The target was a DUF7674 domain-containing protein from Actinomycetes, possibly a single domain of a larger chain. The binder was a 125-residue nanobody.

Target sequence: MITAATFVDDLLSALPEGNEVVREHLDDQRGELLLHLLMADLLRFGVTAFESARTDEALRTLLFVDRCLAEGDEYVTNAVKVSFVEGYGSGPNEPVSFLTFWPAALRAELGR

Starting nanobody: QVQLQESGGGLVQAGGSLRLSCAASGRTSSIYLMGWFRKAPGKEREFVAAINSEDGGIYYADSVKGRFAFSRDNAKNTVYLQMNSLKPEDTAVYYCVAVVIISVPGGISSADTYWGQGTQVTVSS

Backbone model:
Amino acid sequence: MITAATFVDDLLSALPEGNEVVREHLDDQRGELLLHLLMADLLRFGVTAFESARTDEALRTLLFVDRCLAEGDEYVTNAVKVSFVEGYGSGPNEPVSFLTFWPAALRAELGR
Amino acid sequence: QVQLQESGGGLVQAGGSLRLSCAASGRTSSIYLMGWFRKAPGKEREFVAAINSEDGGIYYADSVKGRFAFSRDNAKNTVYLQMNSLKPEDTAVYYCVAVVIISVPGGISSADTYWGQGTQVTVSS
Repeated sequence: MITAATFVDDLLSALPEGNEVVREHLDDQRGELLLHLLMADLLRFGVTAFESARTDEALRTLLFVDRCLAEGDEYVTNAVKVSFVEGYGSGPNEPVSFLTFWPAALRAELGR
Repeated sequence: QVQLQESGGGLVQAGGSLRLSCAASGRTSSIYLMGWFRKAPGKEREFVAAINSEDGGIYYADSVKGRFAFSRDNAKNTVYLQMNSLKPEDTAVYYCVAVVIISVPGGISSADTYWGQGTQVTVSS
């Protein structure tokens, strides 16, 4: 099960490239993990990776978020739905083509 | 290991058409996503079109939507890109891409990307 307590370790095991995202988040939040904000930062990271043709990083981001939806506790799964899935399309210039990479379960959440 | 063989590039006048092909061989059953990126001089490589093998969804970059048509022949592990109404700004090296999901130690899913050698498309005005 993925929880707020295990989140950073689980993320960095799946996506080592996310270490700067985590470090900047913790610096900005005075060392505290605010999962909804970090999840929104992961969305931004995934979009940037996709737009830069870093396809493996983009897919690993999505695979980790998909795992959070399947194996996360209620807090983690809510952060996926609200800050990643619902966050998609609320920011500027988020390309529809990024959906090509999305696992089916995540894409199904978008259609809700 | 996935190998990609591209074909179909060339020189064409604006308004013309070309059809790109990319055949995959090797461990093709693990391909999660297959499609096309392109690189124009002075620009970074950008997404053009691809198919997600999980549900068969096909997606296009906004700049090519309505002009390019993506298709797949599963029996041949081959994808095609029909490029119509070509513009000078479509001039680029077009790369076939295949993205596979792999398992790494610890039960973690990861990804590997395979690129073709690229095929030049030049659109003259």

The site was mostly helical, bringing together the target's S13 and A14, the stretch from F50 to R67, and the stretch from V96 to R107. Numbering is sequential along each chain, rather than following an antibody scheme. All structures and effects on binding here are a prediction model's presumably reasonable guesses, not measurements. Each candidate was built from, and compared with, the best design so far, called the parent sequence.

## Candidate 1: Y32M/T113N

The binder's Y32, in CDR1, lay against target L59 and F101 and hydrogen-bonded to the backbone of F101 and W102. Its T113, in CDR3, hydrogen-bonded to target T55. Replacing both gave a far poorer predicted binder, with no reliable placement on the target. Methionine lacks tyrosine's ring and hydroxyl, and asparagine presents different polar groups from threonine, so either substitution could have been responsible.

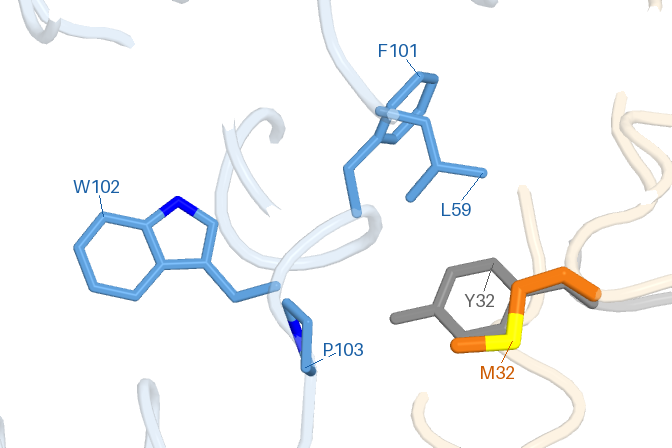
Y32M beside target L59, F101, W102 and P103, with the old side chain gray, the new one orange and target residues blue. Dashes in these pictures mark polar contacts in a single prediction; some don't hold up in repeat predictions, and the text doesn't count them.

## Candidate 2: E54R

In CDR2, E54 touched target A104 and hydrogen-bonded to its backbone. Reversing the charge was computed to be favorable, and E54R entered the parent sequence. The arginine made no lasting contact itself, but binder N52, Y59 and V99 gained packing against target T100, S97 and L59, respectively. Giving up the glutamate's hold may have let the nanobody settle more closely elsewhere.

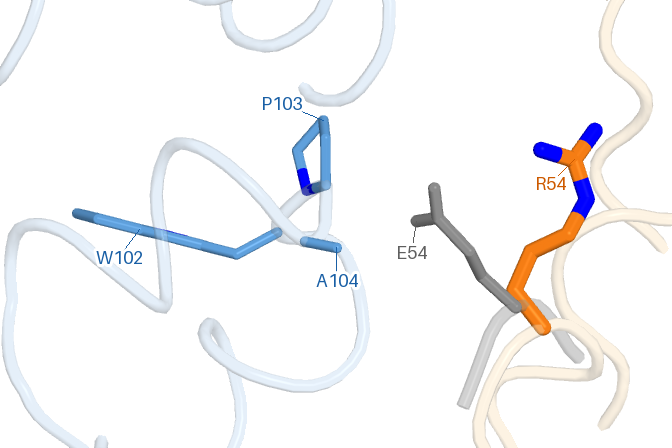
E54R near target W102, P103 and A104.

## Candidate 3: N52V

N52, also in CDR2, rested on target T100 and hydrogen-bonded to its backbone. The valine variant was a much poorer predicted binder. It adopted a different pose, with V52 against target E86. A valine side chain cannot form hydrogen bonds, which suggests that the asparagine had helped fix the nanobody's position.

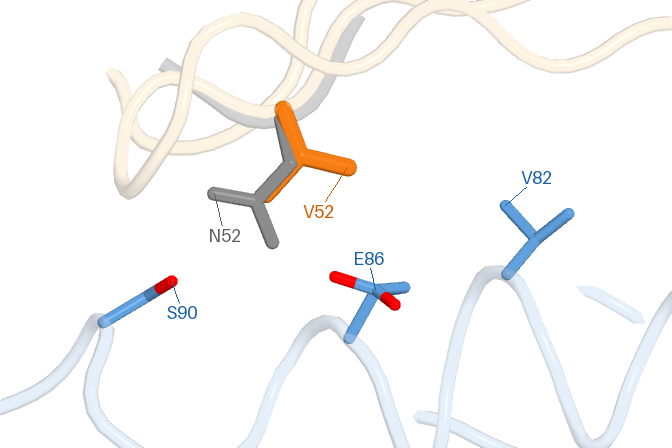
N52V with target V82, E86 and S90, the old binder superimposed on the new pose.

## Candidate 4: Y32E/S109R

This pair replaced Y32, at target L59, F101 and W102, along with CDR3's S109, which only grazed target L63. It was computed to be strongly unfavorable and yielded no dependable pose. Both substitutions put charges beside hydrophobic residues, a plausible cost, though their effects could not be separated.

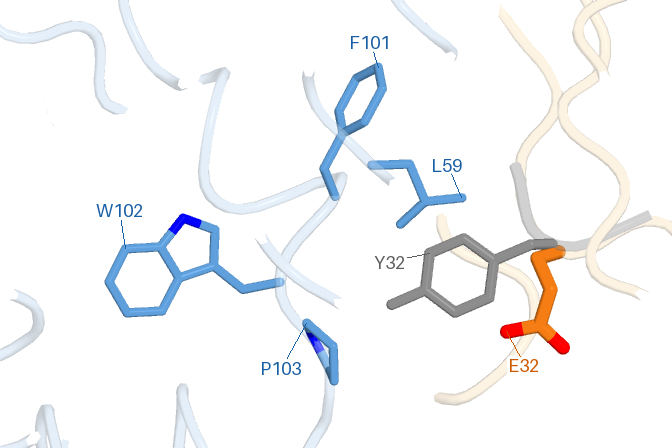
Y32E near target L59, F101, W102 and P103, with the variant overlaid on the earlier pose.

## Candidate 5: S103P

The binder's S103 sat in CDR3 without any persistent target contact. Proline there made a poorer predicted binder. It did not engage the target either, and the backbone hydrogen bond from binder A111 to target R60 disappeared. Proline restricts backbone geometry, so it may have disturbed the loop several residues away.

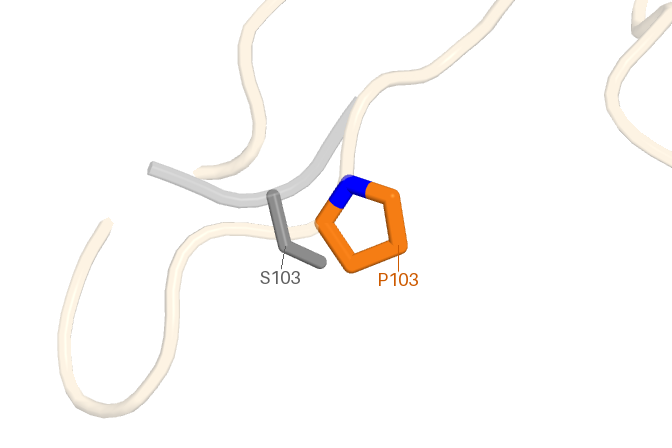
S103P, with no target residue near enough to draw.

## Candidate 6: Y32F/T113N

Y32 still had its packing and backbone bonds around target F101, while T113 now hydrogen-bonded to both target T55 and the backbone of D56. The computed effect of replacing them was highly unfavorable, and the complex could not be modelled with confidence. Keeping an aromatic ring at position 32 was therefore not enough in this pair. The missing hydroxyl might have mattered, but so might T113N, shared with candidate 1.

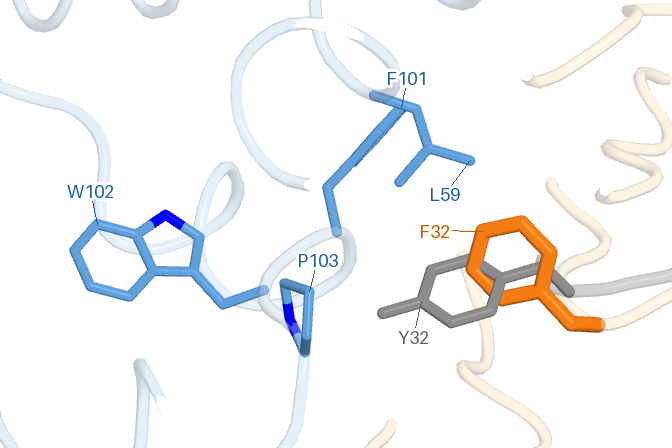
Y32F, superimposed on the earlier pose, beside target L59, F101, W102 and P103.

## Candidate 7: S109L

Here S109, with its glancing contact to target L63, was changed alone. The result was a better predicted binder, and S109L joined E54R in the parent sequence. Leucine also just brushed L63. A nonpolar side chain may suit that neighbor better, but the contacts did not explain the gain.

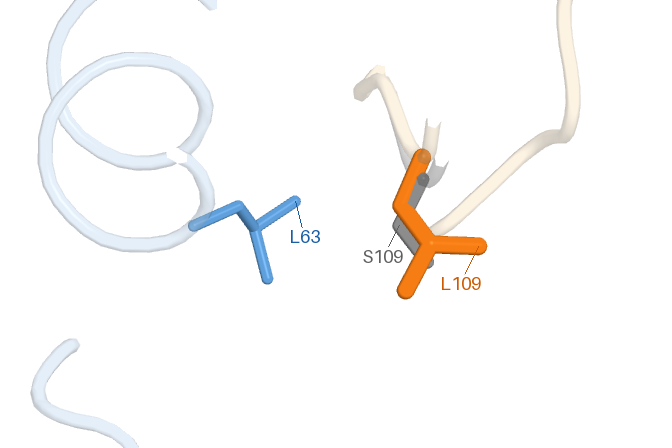
S109L next to target L63.

## Candidate 8: I51V/T113I

I51, in CDR2, lightly touched target T100, and T113 held its hydrogen bonds to target T55 and D56. This candidate was a far poorer predicted binder, without a trustworthy pose. Isoleucine retains threonine's branching but lacks its hydroxyl, making T113I the likelier cause, although the small trim at position 51 could not be excluded.

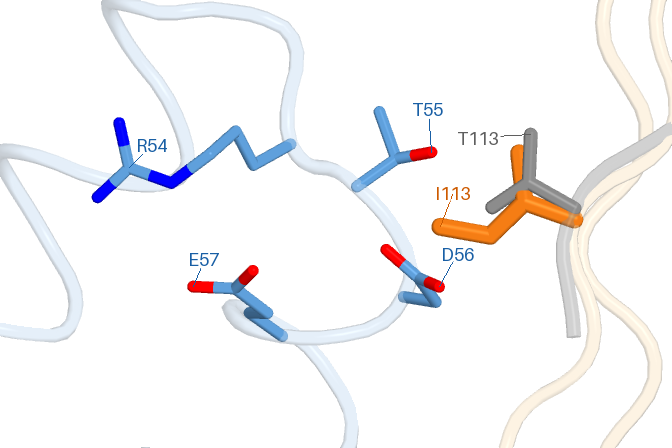
T113I among target R54, T55, D56 and E57, with the variant placed on the earlier pose.

## Candidate 9: Y59L/A111V

CDR2's Y59 lay across target V96, L99 and T100 and hydrogen-bonded to R107. CDR3's A111 nestled against target D56 and L59, its backbone bonded to R60. Together the substitutions were computed to be very unfavorable, leaving the binding arrangement uncertain. Leucine gives up a broad ring and a polar tip, while valine may crowd a space suited to alanine. Either could explain the loss.

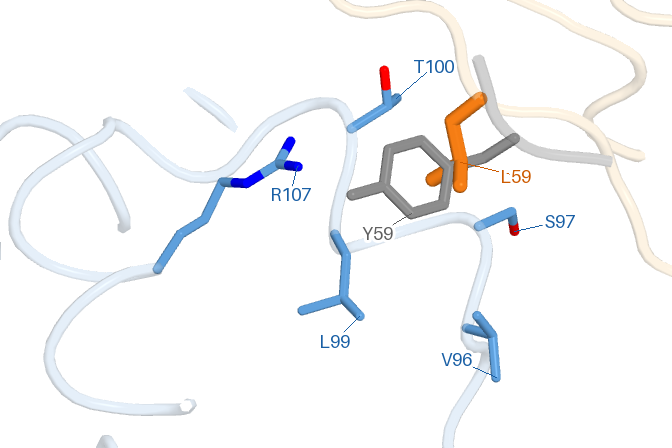
Y59L with target V96, S97, L99, T100 and R107.

## Candidate 10: I101F

The binder's I101, in CDR3, made a hydrophobic contact with target L63. With phenylalanine, the nanobody became a much poorer predicted binder, and no convincing pose emerged. Both side chains are nonpolar, so the problem was probably the size or shape of the rigid ring.

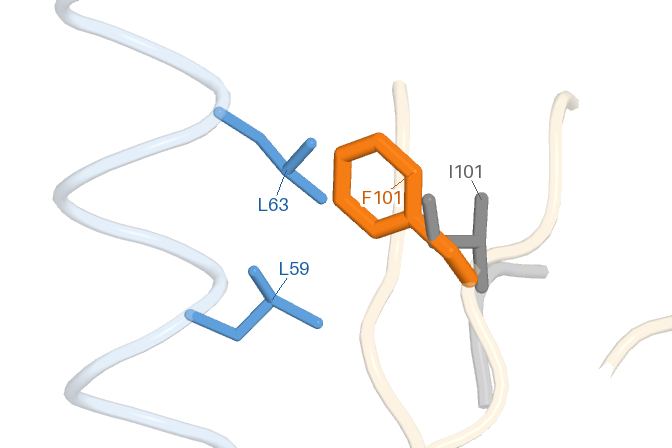
I101F near target L59 and L63, with the variant aligned to the earlier pose.

## Candidate 11: I51Y/S110Q

I51 had only its faint contact with target T100, whereas CDR3's S110 hydrogen-bonded to target R60. Enlarging both was computed to be strongly unfavorable, and the nanobody had no well-defined position. Tyrosine might have strained the base of CDR2, or glutamine might have been too long to reproduce serine's bond.

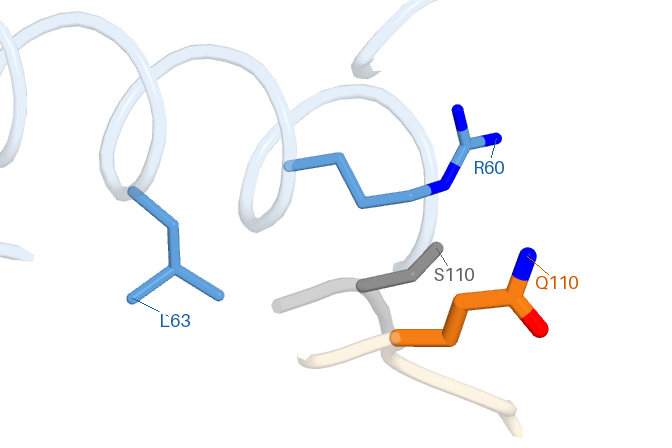
S110Q beside target R60 and L63.

## Candidate 12: L33V/T113S

L33, in CDR1, sat against target T100 and F101, and T113 was bonded to target T55 and D56. Shrinking both produced a better predicted binder, so both were carried into the parent sequence. V33 and S113 kept those contacts. In addition, binder V99 gained packing with target T55 and F101, and framework W115 with target A53.

Smaller side chains may have allowed a closer fit, though neither substitution can be credited alone. Serine preserves the hydroxyl that asparagine and isoleucine lacked, consistent with a need for that group at position 113.

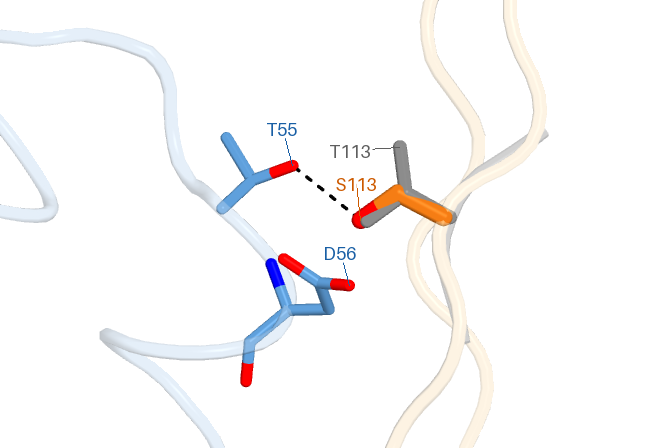
T113S with target T55 and D56.

## Candidate 13: L109I

The binder's L109, in marginal contact with target L63, was exchanged for its isomer. The computed effect was essentially neutral, and the parent sequence kept leucine. Isoleucine skimmed L63 in the same way, suggesting that the exact branching mattered little here.

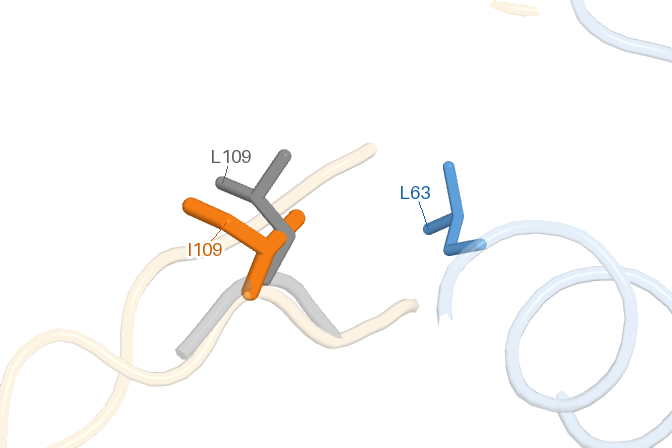
L109I alongside target L63.

## Candidate 14: Y32V

Y32 was now replaced alone. It had been resting on target L59 and F101, with a hydrogen bond to the F101 backbone. Valine made a far poorer predicted binder that could not be placed reliably. This isolated the importance of position 32: valine probably offers too little reach and has no hydroxyl. Methionine, glutamate and phenylalanine also lacked tyrosine's combination of ring and hydroxyl, although each had come with a second substitution.

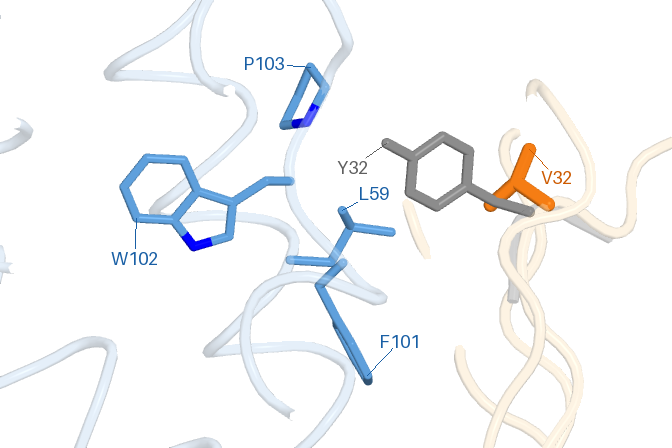
Y32V, overlaid on the earlier pose, near target L59, F101, W102 and P103.

## Candidate 15: D112E

CDR3's D112 formed a salt bridge with target R60 but also sat near the like-charged target D56. Lengthening it gave neither a better nor a poorer predicted binder, and aspartate stayed. E112 lost the salt bridge and only grazed D56. Reduced repulsion may have offset the lost attraction.

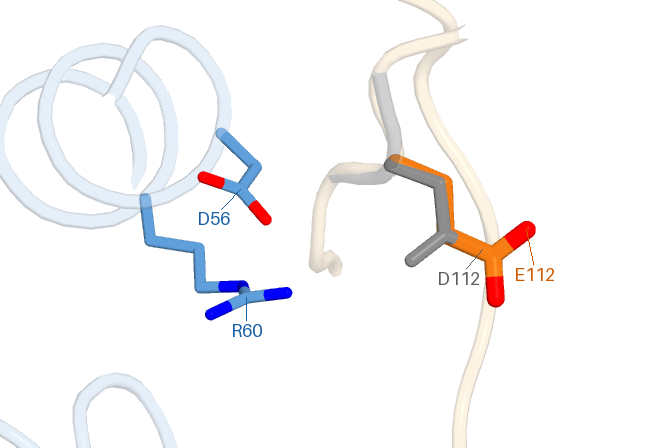
D112E near target D56 and R60.

## Candidate 16: V97N/D112N

V97, at the base of CDR3, lightly touched target T55, while D112 had its mixed relationship with target D56 and R60. The pair was computed to make little difference, and the parent sequence was retained. N97 pressed against T55 and hydrogen-bonded to it, but binder W115 lost its own T55 contact. N112 merely brushed D56 and R60. Gains and losses may have cancelled, with the neutral amide giving up attraction and repulsion alike.

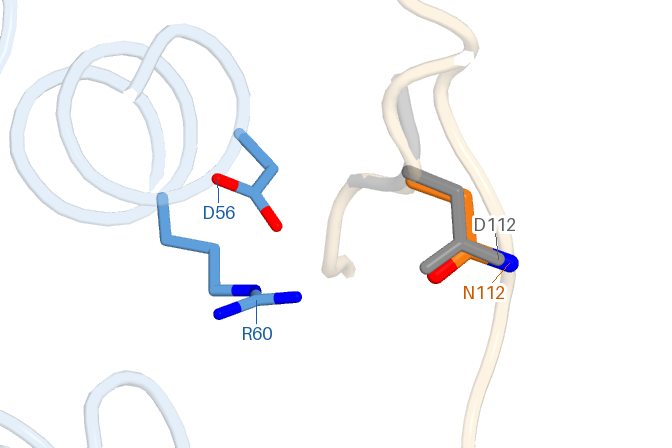
D112N with target D56 and R60.

## What the target wants from a binder

The best design carried L33V/E54R/S109L/T113S. It was a far better predicted binder than the starting nanobody, with a confidently modelled interface.

Final nanobody: QVQLQESGGGLVQAGGSLRLSCAASGRTSSIYVMGWFRKAPGKEREFVAAINSRDGGIYYADSVKGRFAFSRDNAKNTVYLQMNSLKPEDTAVYYCVAVVIISVPGGILSADSYWGQGTQVTVSS

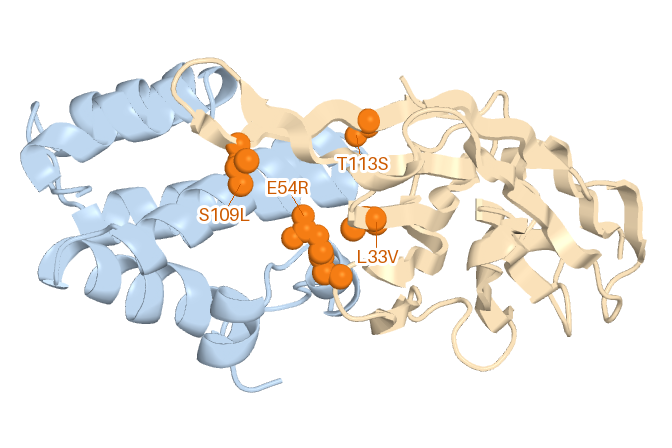
The whole final complex, with the target pale blue, the binder pale orange and side chains that differ from the start shown as orange spheres.

The predictions favored covering the target's hydrophobic residues with well-fitted side chains, supported by specific hydrogen bonds. Single substitutions made the clearest case for tyrosine at binder position 32, against target L59 and F101; asparagine at 52, bonded to the target's T100 backbone; and isoleucine at 101, against target L63.

Evidence from paired substitutions was less direct. It favored a small hydroxyl side chain at 113 for target T55 and D56, and a compact nonpolar one at 33. It also supported keeping binder Y59 across target V96 to T100, and the small S110 and A111 near target R60. Binder V99, I108, the D55 salt bridge to target R107, and framework F37, R45, F47 and W115 also contributed contacts but were never varied.

At the margins, the predictions preferred arginine to glutamate at 54 and leucine or isoleucine to serine at 109, while position 112 tolerated losing its salt bridge. They argued against stripping the hydrogen-bonding groups from the central contacts, adding bulk at snug positions, and placing proline at CDR3 position 103, even though that residue had no steady contact with the target.